A protein surface that mixes charged side chains, hydroxyl groups and patches of hydrocarbon poses a chemical problem: a binder must cover the greasy parts while compensating each polar group that it pulls out of water. Here such a surface, mostly helical, belongs to a cyclic nucleotide-binding domain-containing protein from Bacteroidales, and the binder is a 63-residue miniprotein. All structures and binding effects below are computed, and none has been measured.

Target sequence: MDITSFSCPSKDTILQNTMNKLESIWDEISYPKGFILFTKDKIERDVYLIKQGIARAYIEVDGRDITIWFGKENDIIISAQGYVNGEKGYETIELLEDSVLYKMNLKQLHELYQQDLEVCNWARQFIEKEFVGTEHRLISSLSMTATERYLRLMKEKPEILQRVQLRHIASYLGISSEHLSRIRASTKSMTI

Starting binder: QKIPFSDPEIARLLKKSLKEMIEKAEKGEFTEDDLDFLELLAEEVDDPEFDEKYREYKERFGQ

The predicted pose of the binder on its target:
């Protein structure tokens, strides 16, 4: 028997099946650029799948905001504290473009996890990917120069550099806008 | 606070850029932008070659 003759669903087919199941519990909703989706003062009971647009998560420290995360199409916006513990989160979520989101109630989503292994695995794999990304971001902030962090961002998430304002990128990299401008000017001809 | 390079692929790329700057200096093609880039890297990176070349080229090409 030829192994290639088995009908193995592609990752795209599995993803589409999962999206069809999630459709039963989601509401499509649109928000303008600048909309504040989450605030740090509320327990967030909904999660959002980004259909179109970009979001950032930030915290406020001493009157400055510090960008800790960017998400774009097919990323999930969650409050980790709300999702895991049912508690208030630390972060504010801001939409950086006119955006279209799929809003899902967390209780209904957890019910679907219990009923459907494919949906549960989709959510698990997303969380695992986000955990690794968060770990890499922590290590990078402790061990890399600003120029290294920028070049890595350019390699791994070039759309963020093209679509997001300079000040938010600088905040994400933990440097001033002026410092980021120097890095960008100096590296503009480099190919990663 | 200067630190060593930690990403090998990016370090290789930035060290290649230094070699290109050295070649430009030998050909009389070194620019103010090259000096600014070298200064930026020397400020961020604990690497003796970047420090040495910044000091040398700042003296030769700086104002």
């Amino acid at each position: 028997m030829d192994i290639t003759s088995f009908s193995c669903p592609s990752k795209d087919t599995i993803l589409q099946n999962t999206m069809n199941k999630l459709e039963s519990i989601w509401d499509e909703i649109s928000y303008p650029k600048g909309f504040i989706l989450f605030t740090k003062d509320k327990i967030e009971r909904d999660v959002y799948l980004i259909k179109q647009g970009i979001a950032r998560a930030y915290i406020e420290v001493d009157g400055r905001d510090i960008t800790i995360w960017f998400g774009k199409e097919n990323d999930i916006i969650i409050s980790a504290q709300g999702y895991v513990n049912g508690e208030k989160g630390y972060e504010t979520i801001e939409l950086l473009e006119d955006s279209v989101l799929y809003k899902m109630n967390l209780k209904q989503l957890h019910e679907l996890y219990q009923q459907d292994l494919e949906v549960c695995n989709w959510a698990r794999q997303f969380i695992e990917k986000e955990f690794v990304g968060t770990e890499h971001r922590l290590i990078s902030s402790l061990s890399m120069t600003a120029t290294e962090r920028y070049l890595r961002l350019m390699k791994e998430k070039p759309e963020i550099l093209q679509r997001v304002q300079l000040r938010h990128i600088a905040s994400y990299l933990g440097i001033s806008s002026e410092h980021l401008s120097r890095i960008r000017a100096s590296t503009k001809s480099m190919t990663i | 606070q200067k630190i060593p390079f930690s990403d090998p692929e990016i370090a290789r790329l930035l060290k290649k850029s230094l070699k290109e700057m050295i070649e430009k200096a030998e050909k009389g093609e070194f620019t103010e932008d090259d000096l600014d880039f070298l200064e930026l890297l020397a400020e961020e990176v604990d690497d003796p070659e970047f420090d040495e070349k910044y000091r040398e080229y700042k003296e030769r090409f700086g104002q």

Each mutant is compared with the parent, meaning the best design so far. Substitutions are always in the binder. The first parent is the starting design, which has no reliably predicted position on the target, so its contacts are unknown.

Problem. Binder Ser6 lies in the loop before helix 1. What does Ser6Ala do?

Solution. Computed binding goes down. Removing the hydroxyl leaves the binder without a dependable placement, so no contact explains the drop.

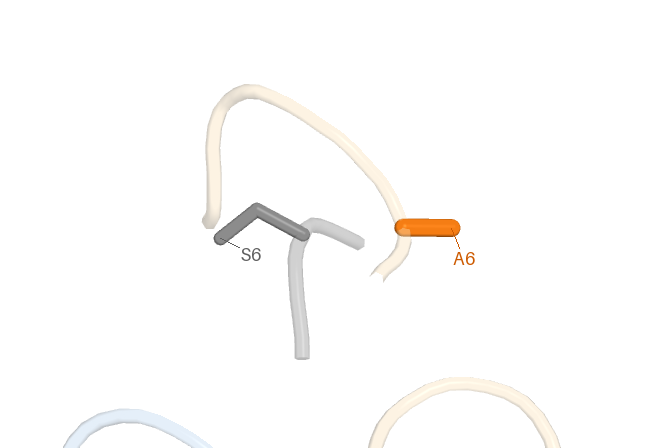
Ser6Ala, with no target residue near enough to draw; close-ups show old side chains in gray, new ones in orange and target residues in blue. Throughout, dashed lines are the polar contacts of just the one model drawn; the text goes by what most predictions agree on, which may be fewer bonds.

Problem. Asp7Ser/Ser17Thr/Phe37Ala removes a loop charge, adds a methyl group in helix 1 and takes an aromatic ring from helix 2. How does this mutant compare?

Solution. It has lower computed binding, and its position remains uncertain. Losing the ring may cost useful nonpolar surface, but the three effects cannot be separated.

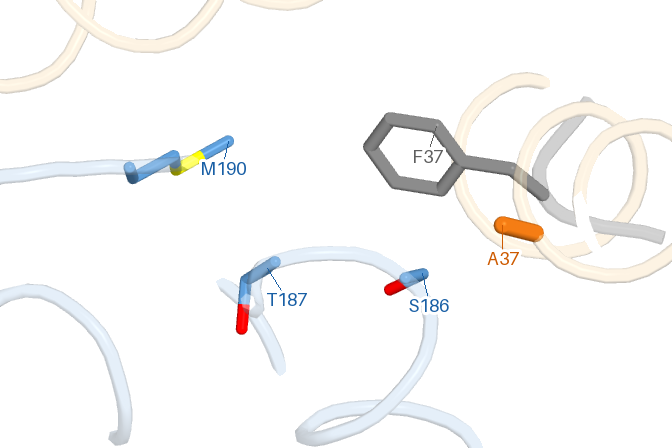
Phe37Ala with target Ser186, Thr187 and Met190.

Problem. Leu13Phe/Leu40Gln/Glu44Thr enlarges a side chain in helix 1, and in helix 2 makes one polar and another short and neutral. Which way does the prediction move?

Solution. Computed binding falls. With neither design convincingly docked, the cause is unclear.

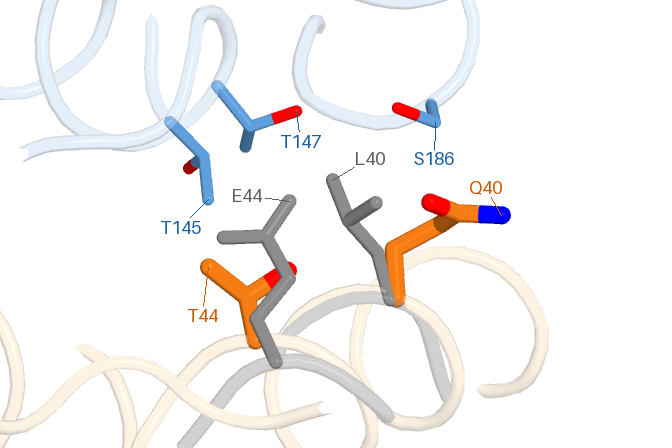
Glu44Thr and Leu40Gln with target Thr145, Thr147 and Ser186.

Problem. Phe5His puts a smaller, more polar ring in the binder's first loop. What follows?

Solution. The mutant binds less well in the prediction. No trustworthy interface emerges to show why.

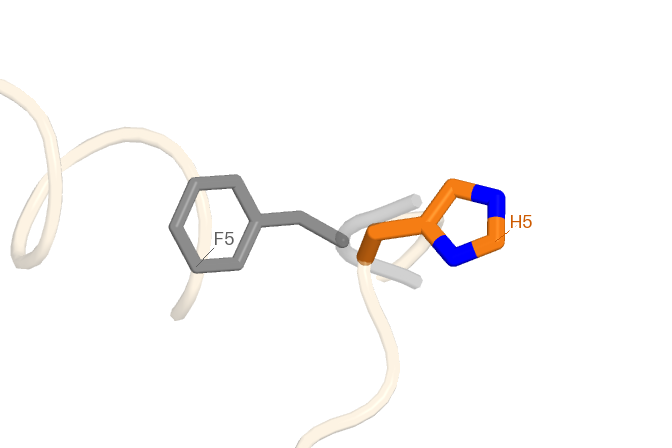
Phe5His, with no target residue within drawing range.

Problem. Ile10Leu/Leu40Pro/Glu43Gln shifts a side-chain branch in helix 1, and adds a proline and removes a charge in helix 2. What is the effect?

Solution. Down goes computed binding, with the placement still unresolved. Proline lacks the backbone NH that a helix uses for hydrogen bonding, making it a plausible but unproven cause.

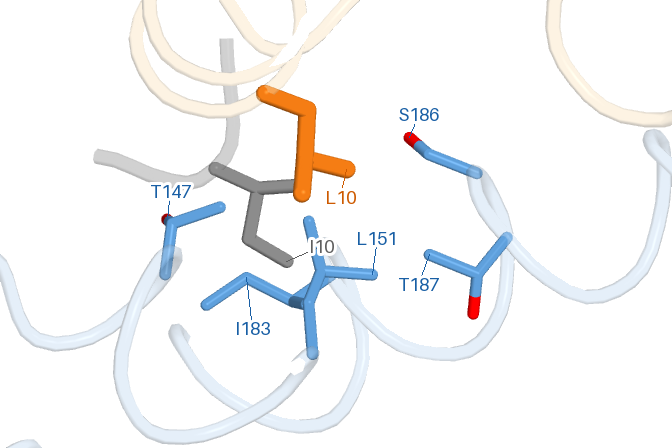
Ile10Leu with target Thr147, Leu151, Ile183, Ser186 and Thr187.

Problem. Phe5Tyr/Ser6Asn/Asp7Ser places three neutral polar residues in a row in the first loop. How does it fare?

Solution. Computed binding declines, and the starting design remains the parent. The new hydrogen-bonding groups find no dependable partners, and no contact accounts for the result.

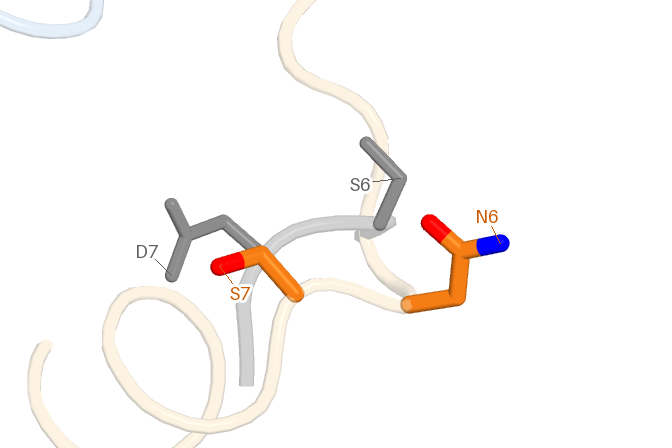
Ser6Asn and Asp7Ser, with no target residue close enough to show.

Problem. Phe5His/Ser6Ala/Val45Phe combines two substitutions already tried with a larger side chain just after helix 2. What happens?

Solution. Computed binding goes up, and this mutant becomes the parent. A definite interface appears: binder His5 rests on target Ile139, Ala6 grazes target Ser143, Met144 and Glu148, and Phe45 lies against target Thr145 and Glu148. The new ring may help seat the binder by covering the hydrocarbon parts of those two polar residues. However, Val45Phe is never tested alone, so the gain belongs to the combination, even though its other two members each lower computed binding singly.

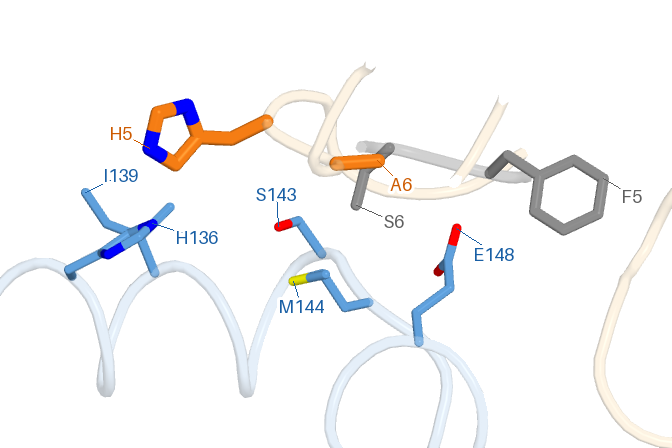
Ser6Ala and Phe5His with target His136, Ile139, Ser143, Met144 and Glu148.

Problem. The parent's His5 leans on target Ile139. What does His5Pro do?

Solution. Computed binding drops sharply, and the binder no longer has a clear position. Proline removes the imidazole and restricts the backbone, so either lost packing or a reshaped loop could be responsible.

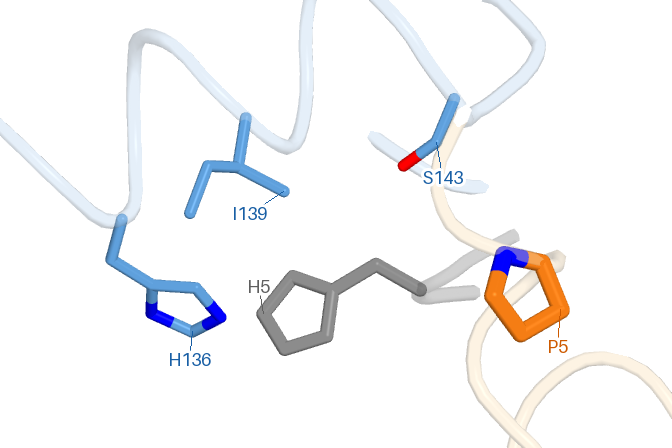
His5Pro with target His136, Ile139 and Ser143.

Problem. Binder Ile10 sits against target Glu148, Leu151 and Arg152, Leu13 against Met190, and Leu40 against Arg182 and Ile183. How does Ile10Leu/Leu13Met/Leu40Glu compare?

Solution. Computed binding goes far down, and no reliable complex remains. Although glutamate might pair with target Arg182, it would also put a charge against nonpolar Ile183. That mismatch is a likely contributor, but the two milder substitutions may also disturb the fit.

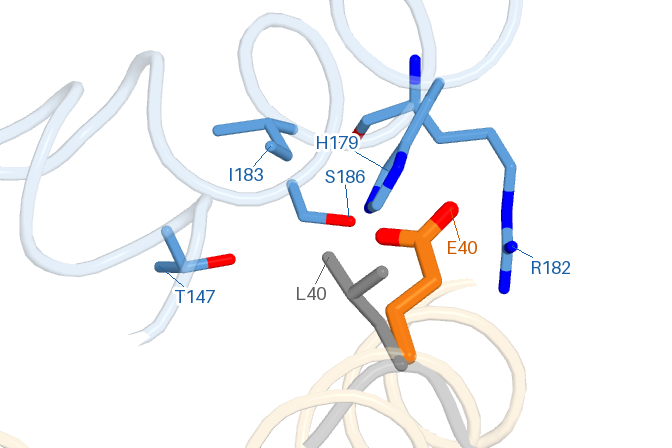
Leu40Glu with target Thr147, His179, Arg182, Ile183 and Ser186.

Problem. Binder Lys2 has no lasting partner on the target, Leu14 contacts target Glu148 and Leu151, and Ser17 brushes Met190. What comes of Lys2Pro/Leu14Phe/Ser17Phe?

Solution. The loss of computed binding is large, and the docking becomes uncertain. Two added rings may crowd the face of helix 1 that meets the target, though an effect of the proline cannot be excluded.

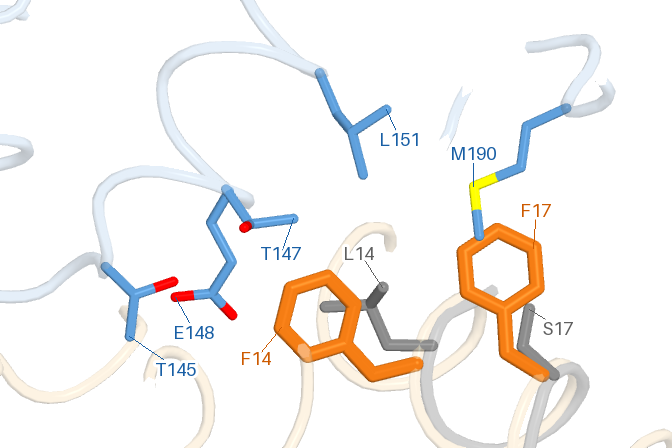
Leu14Phe and Ser17Phe with target Thr145, Thr147, Glu148, Leu151 and Met190.

Problem. Binder Ile3 nestles against target Leu142 and Ser143, while Lys19 in helix 1 and Arg55 in helix 3 make no persistent target contact. What does Ile3Lys/Lys19Arg/Arg55Ala do?

Solution. Computed binding rises greatly, and all three substitutions pass into the new parent. Lys3 hydrogen bonds to the backbone of target Met144, despite lying near the like charge of target Arg149. Arg19 and Ala55 still make no lasting contact.

The interface also shifts elsewhere. Binder Ala6 settles onto target Ser143 and forms a backbone hydrogen bond to Glu148, and binder Leu14 reaches target Met190. Binder Ile10 leaves target Arg152, while binder Asp7 loses both a salt bridge to target Lys155 and an unfavorable approach to Glu156. Better anchoring of the first loop is a reasonable explanation, but no mutant isolates Lys3.

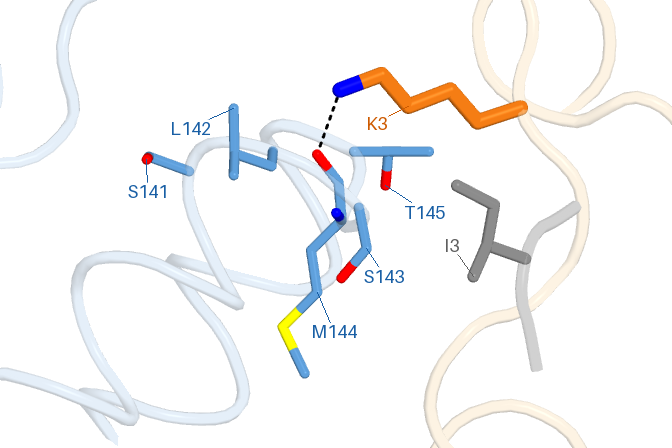
Ile3Lys with target Ser141, Leu142, Ser143, Met144 and Thr145.

Problem. Binder Pro4 lightly touches target Ser143 and Glu148. Ala6 fits against Ser143 and Met144 with its backbone bonded to Glu148, and Ile10 covers Glu148 and Leu151. How does Pro4Ser/Ala6Glu/Ile10Asn fare?

Solution. A steep fall in computed binding follows, and the placement is no longer dependable. Glu6 would bring bulk and negative charge near target Glu148, Asn10 would offer an amide to nonpolar Leu151, and Ser4 would loosen the loop. Any of these could contribute.

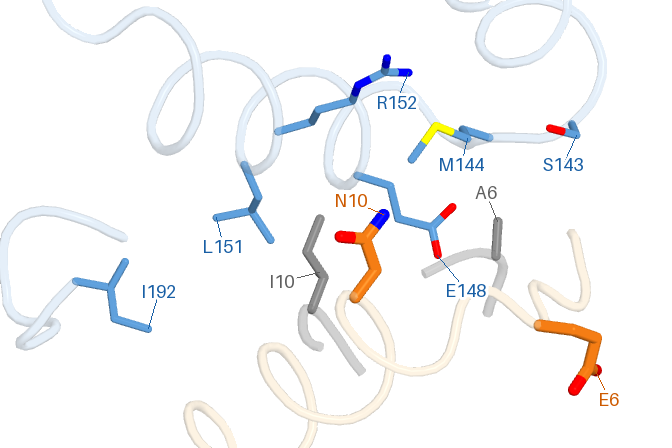
Ala6Glu and Ile10Asn with target Ser143, Met144, Glu148, Leu151, Arg152 and Ile192.

Problem. Binder Glu44, at the end of helix 2, hydrogen bonds to target Thr145, Thr147 and His179 and to the Thr147 backbone, and it also presses against Thr145. What is the effect of Glu44Ser?

Solution. This one substitution sends computed binding far down and leaves no convincing complex. Serine can hydrogen bond, but a short, neutral side chain probably cannot serve all the partners of a carboxylate.

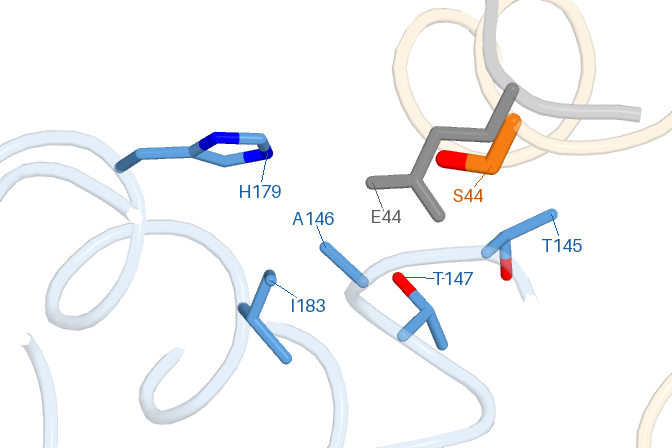
Glu44Ser with target Thr145, Ala146, Thr147, His179 and Ile183.

Problem. Binder Arg12 lies in helix 1 and has no regular contact with the target. What does Arg12Ala do?

Solution. Computed binding goes up, and the mutant becomes the parent. Ala12 has no steady target partner either, so contacts do not explain the gain. Alanine's preference for helices, or the removal of a positive charge facing a site rich in arginine, might help indirectly.

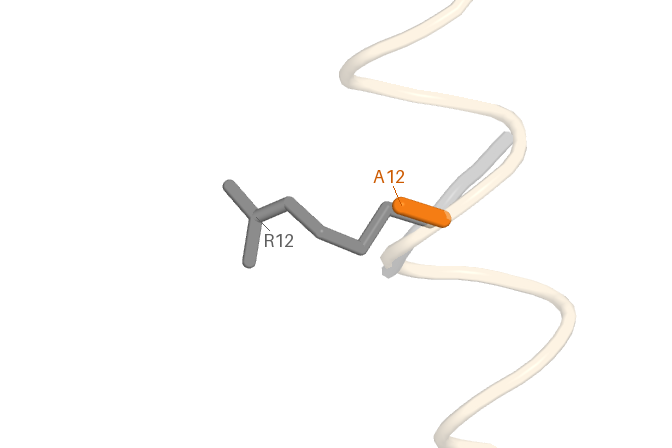
Arg12Ala, with no target residue near enough to appear.

Problem. Binder Glu44 retains its hydrogen bonds to target Thr145, Thr147 and His179, and lies against both threonines. How does Glu44Gln, nearly identical in size, compare?

Solution. Computed binding is much lower, and the binder's position becomes unreliable. Glutamine keeps the reach but drops the charge and replaces one accepting oxygen with a donating NH2. Together with Glu44Ser, this suggests that the target's cluster of hydrogen-bond donors needs the carboxylate itself.

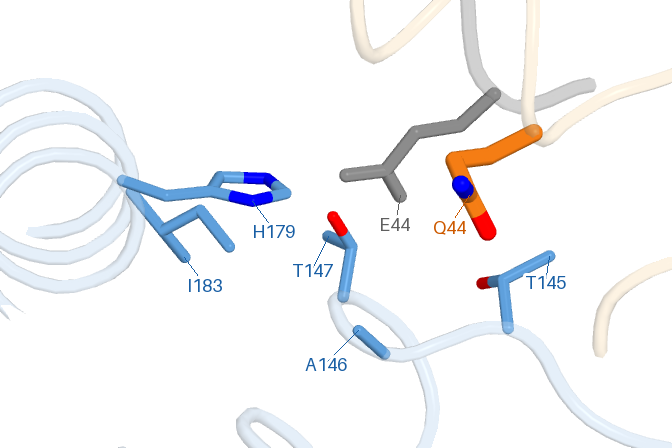
Glu44Gln with target Thr145, Ala146, Thr147, His179 and Ile183.

Problem. Binder Pro4 only skims target Ser143 and Glu148. What follows from Pro4Thr?

Solution. Computed binding goes down by a large margin. Yet Thr4 skims the same residues, and binder Ile10 even regains target Arg152, so the contacts do not account for the loss. Proline may hold the loop in a useful shape, an inference consistent with the decline of the mutant containing Pro4Ser.

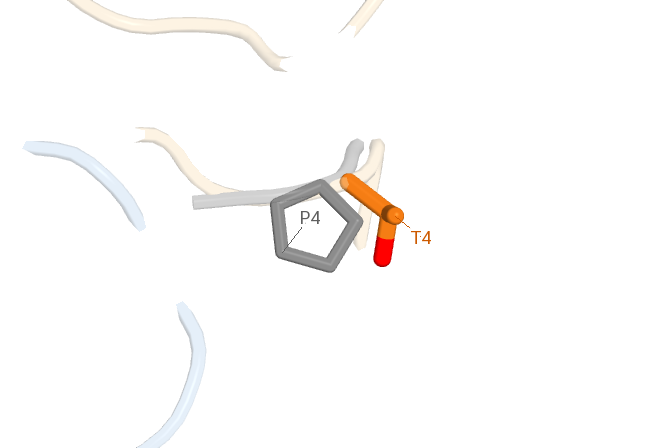
Pro4Thr, with no target residue close enough to draw.

The best design overall is the parent established by Arg12Ala. It differs from the start by Ile3Lys/Phe5His/Ser6Ala/Arg12Ala/Lys19Arg/Val45Phe/Arg55Ala, and has far higher computed binding and a confidently predicted interface.

Final binder: QKKPHADPEIAALLKKSLREMIEKAEKGEFTEDDLDFLELLAEEFDDPEFDEKYAEYKERFGQ

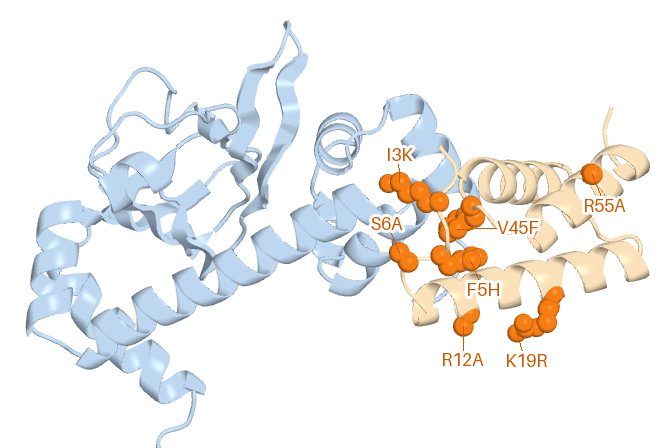
The whole final complex, with the target pale blue, the binder pale orange and side chains that differ from the start as orange spheres.

Against this target, the predictions most clearly favor a glutamate at binder position 44, hydrogen bonded to target Thr145, Thr147 and His179. Nonpolar binder residues form the surrounding contacts: Ile10 on target Glu148 and Leu151, Leu13 on Met190 and Ile192, Leu14 on Met190, Phe37 on Ser186, Thr187 and Met190, Leu40 on Arg182 and Ile183, and Phe45 on Thr145 and Glu148. Acidic binder residues supply salt bridges, Glu9 to target Lys155 and both Glu39 and Glu43 to Arg182. These nonpolar and salt-bridging roles rest on modelled contacts and, at most, combined substitutions.

In the first loop, the predictions favor Pro4 and a small Ala6, with Lys3 reaching the backbone of target Met144. Away from the interface, they prefer alanine to arginine at position 12. They argue against serine or glutamine at 44, threonine at 4 and proline at 5. Less certainly, since these changes come only in groups, they discourage a polar residue at 10, acids at 6 or 40, and aromatic bulk at 14 and 17.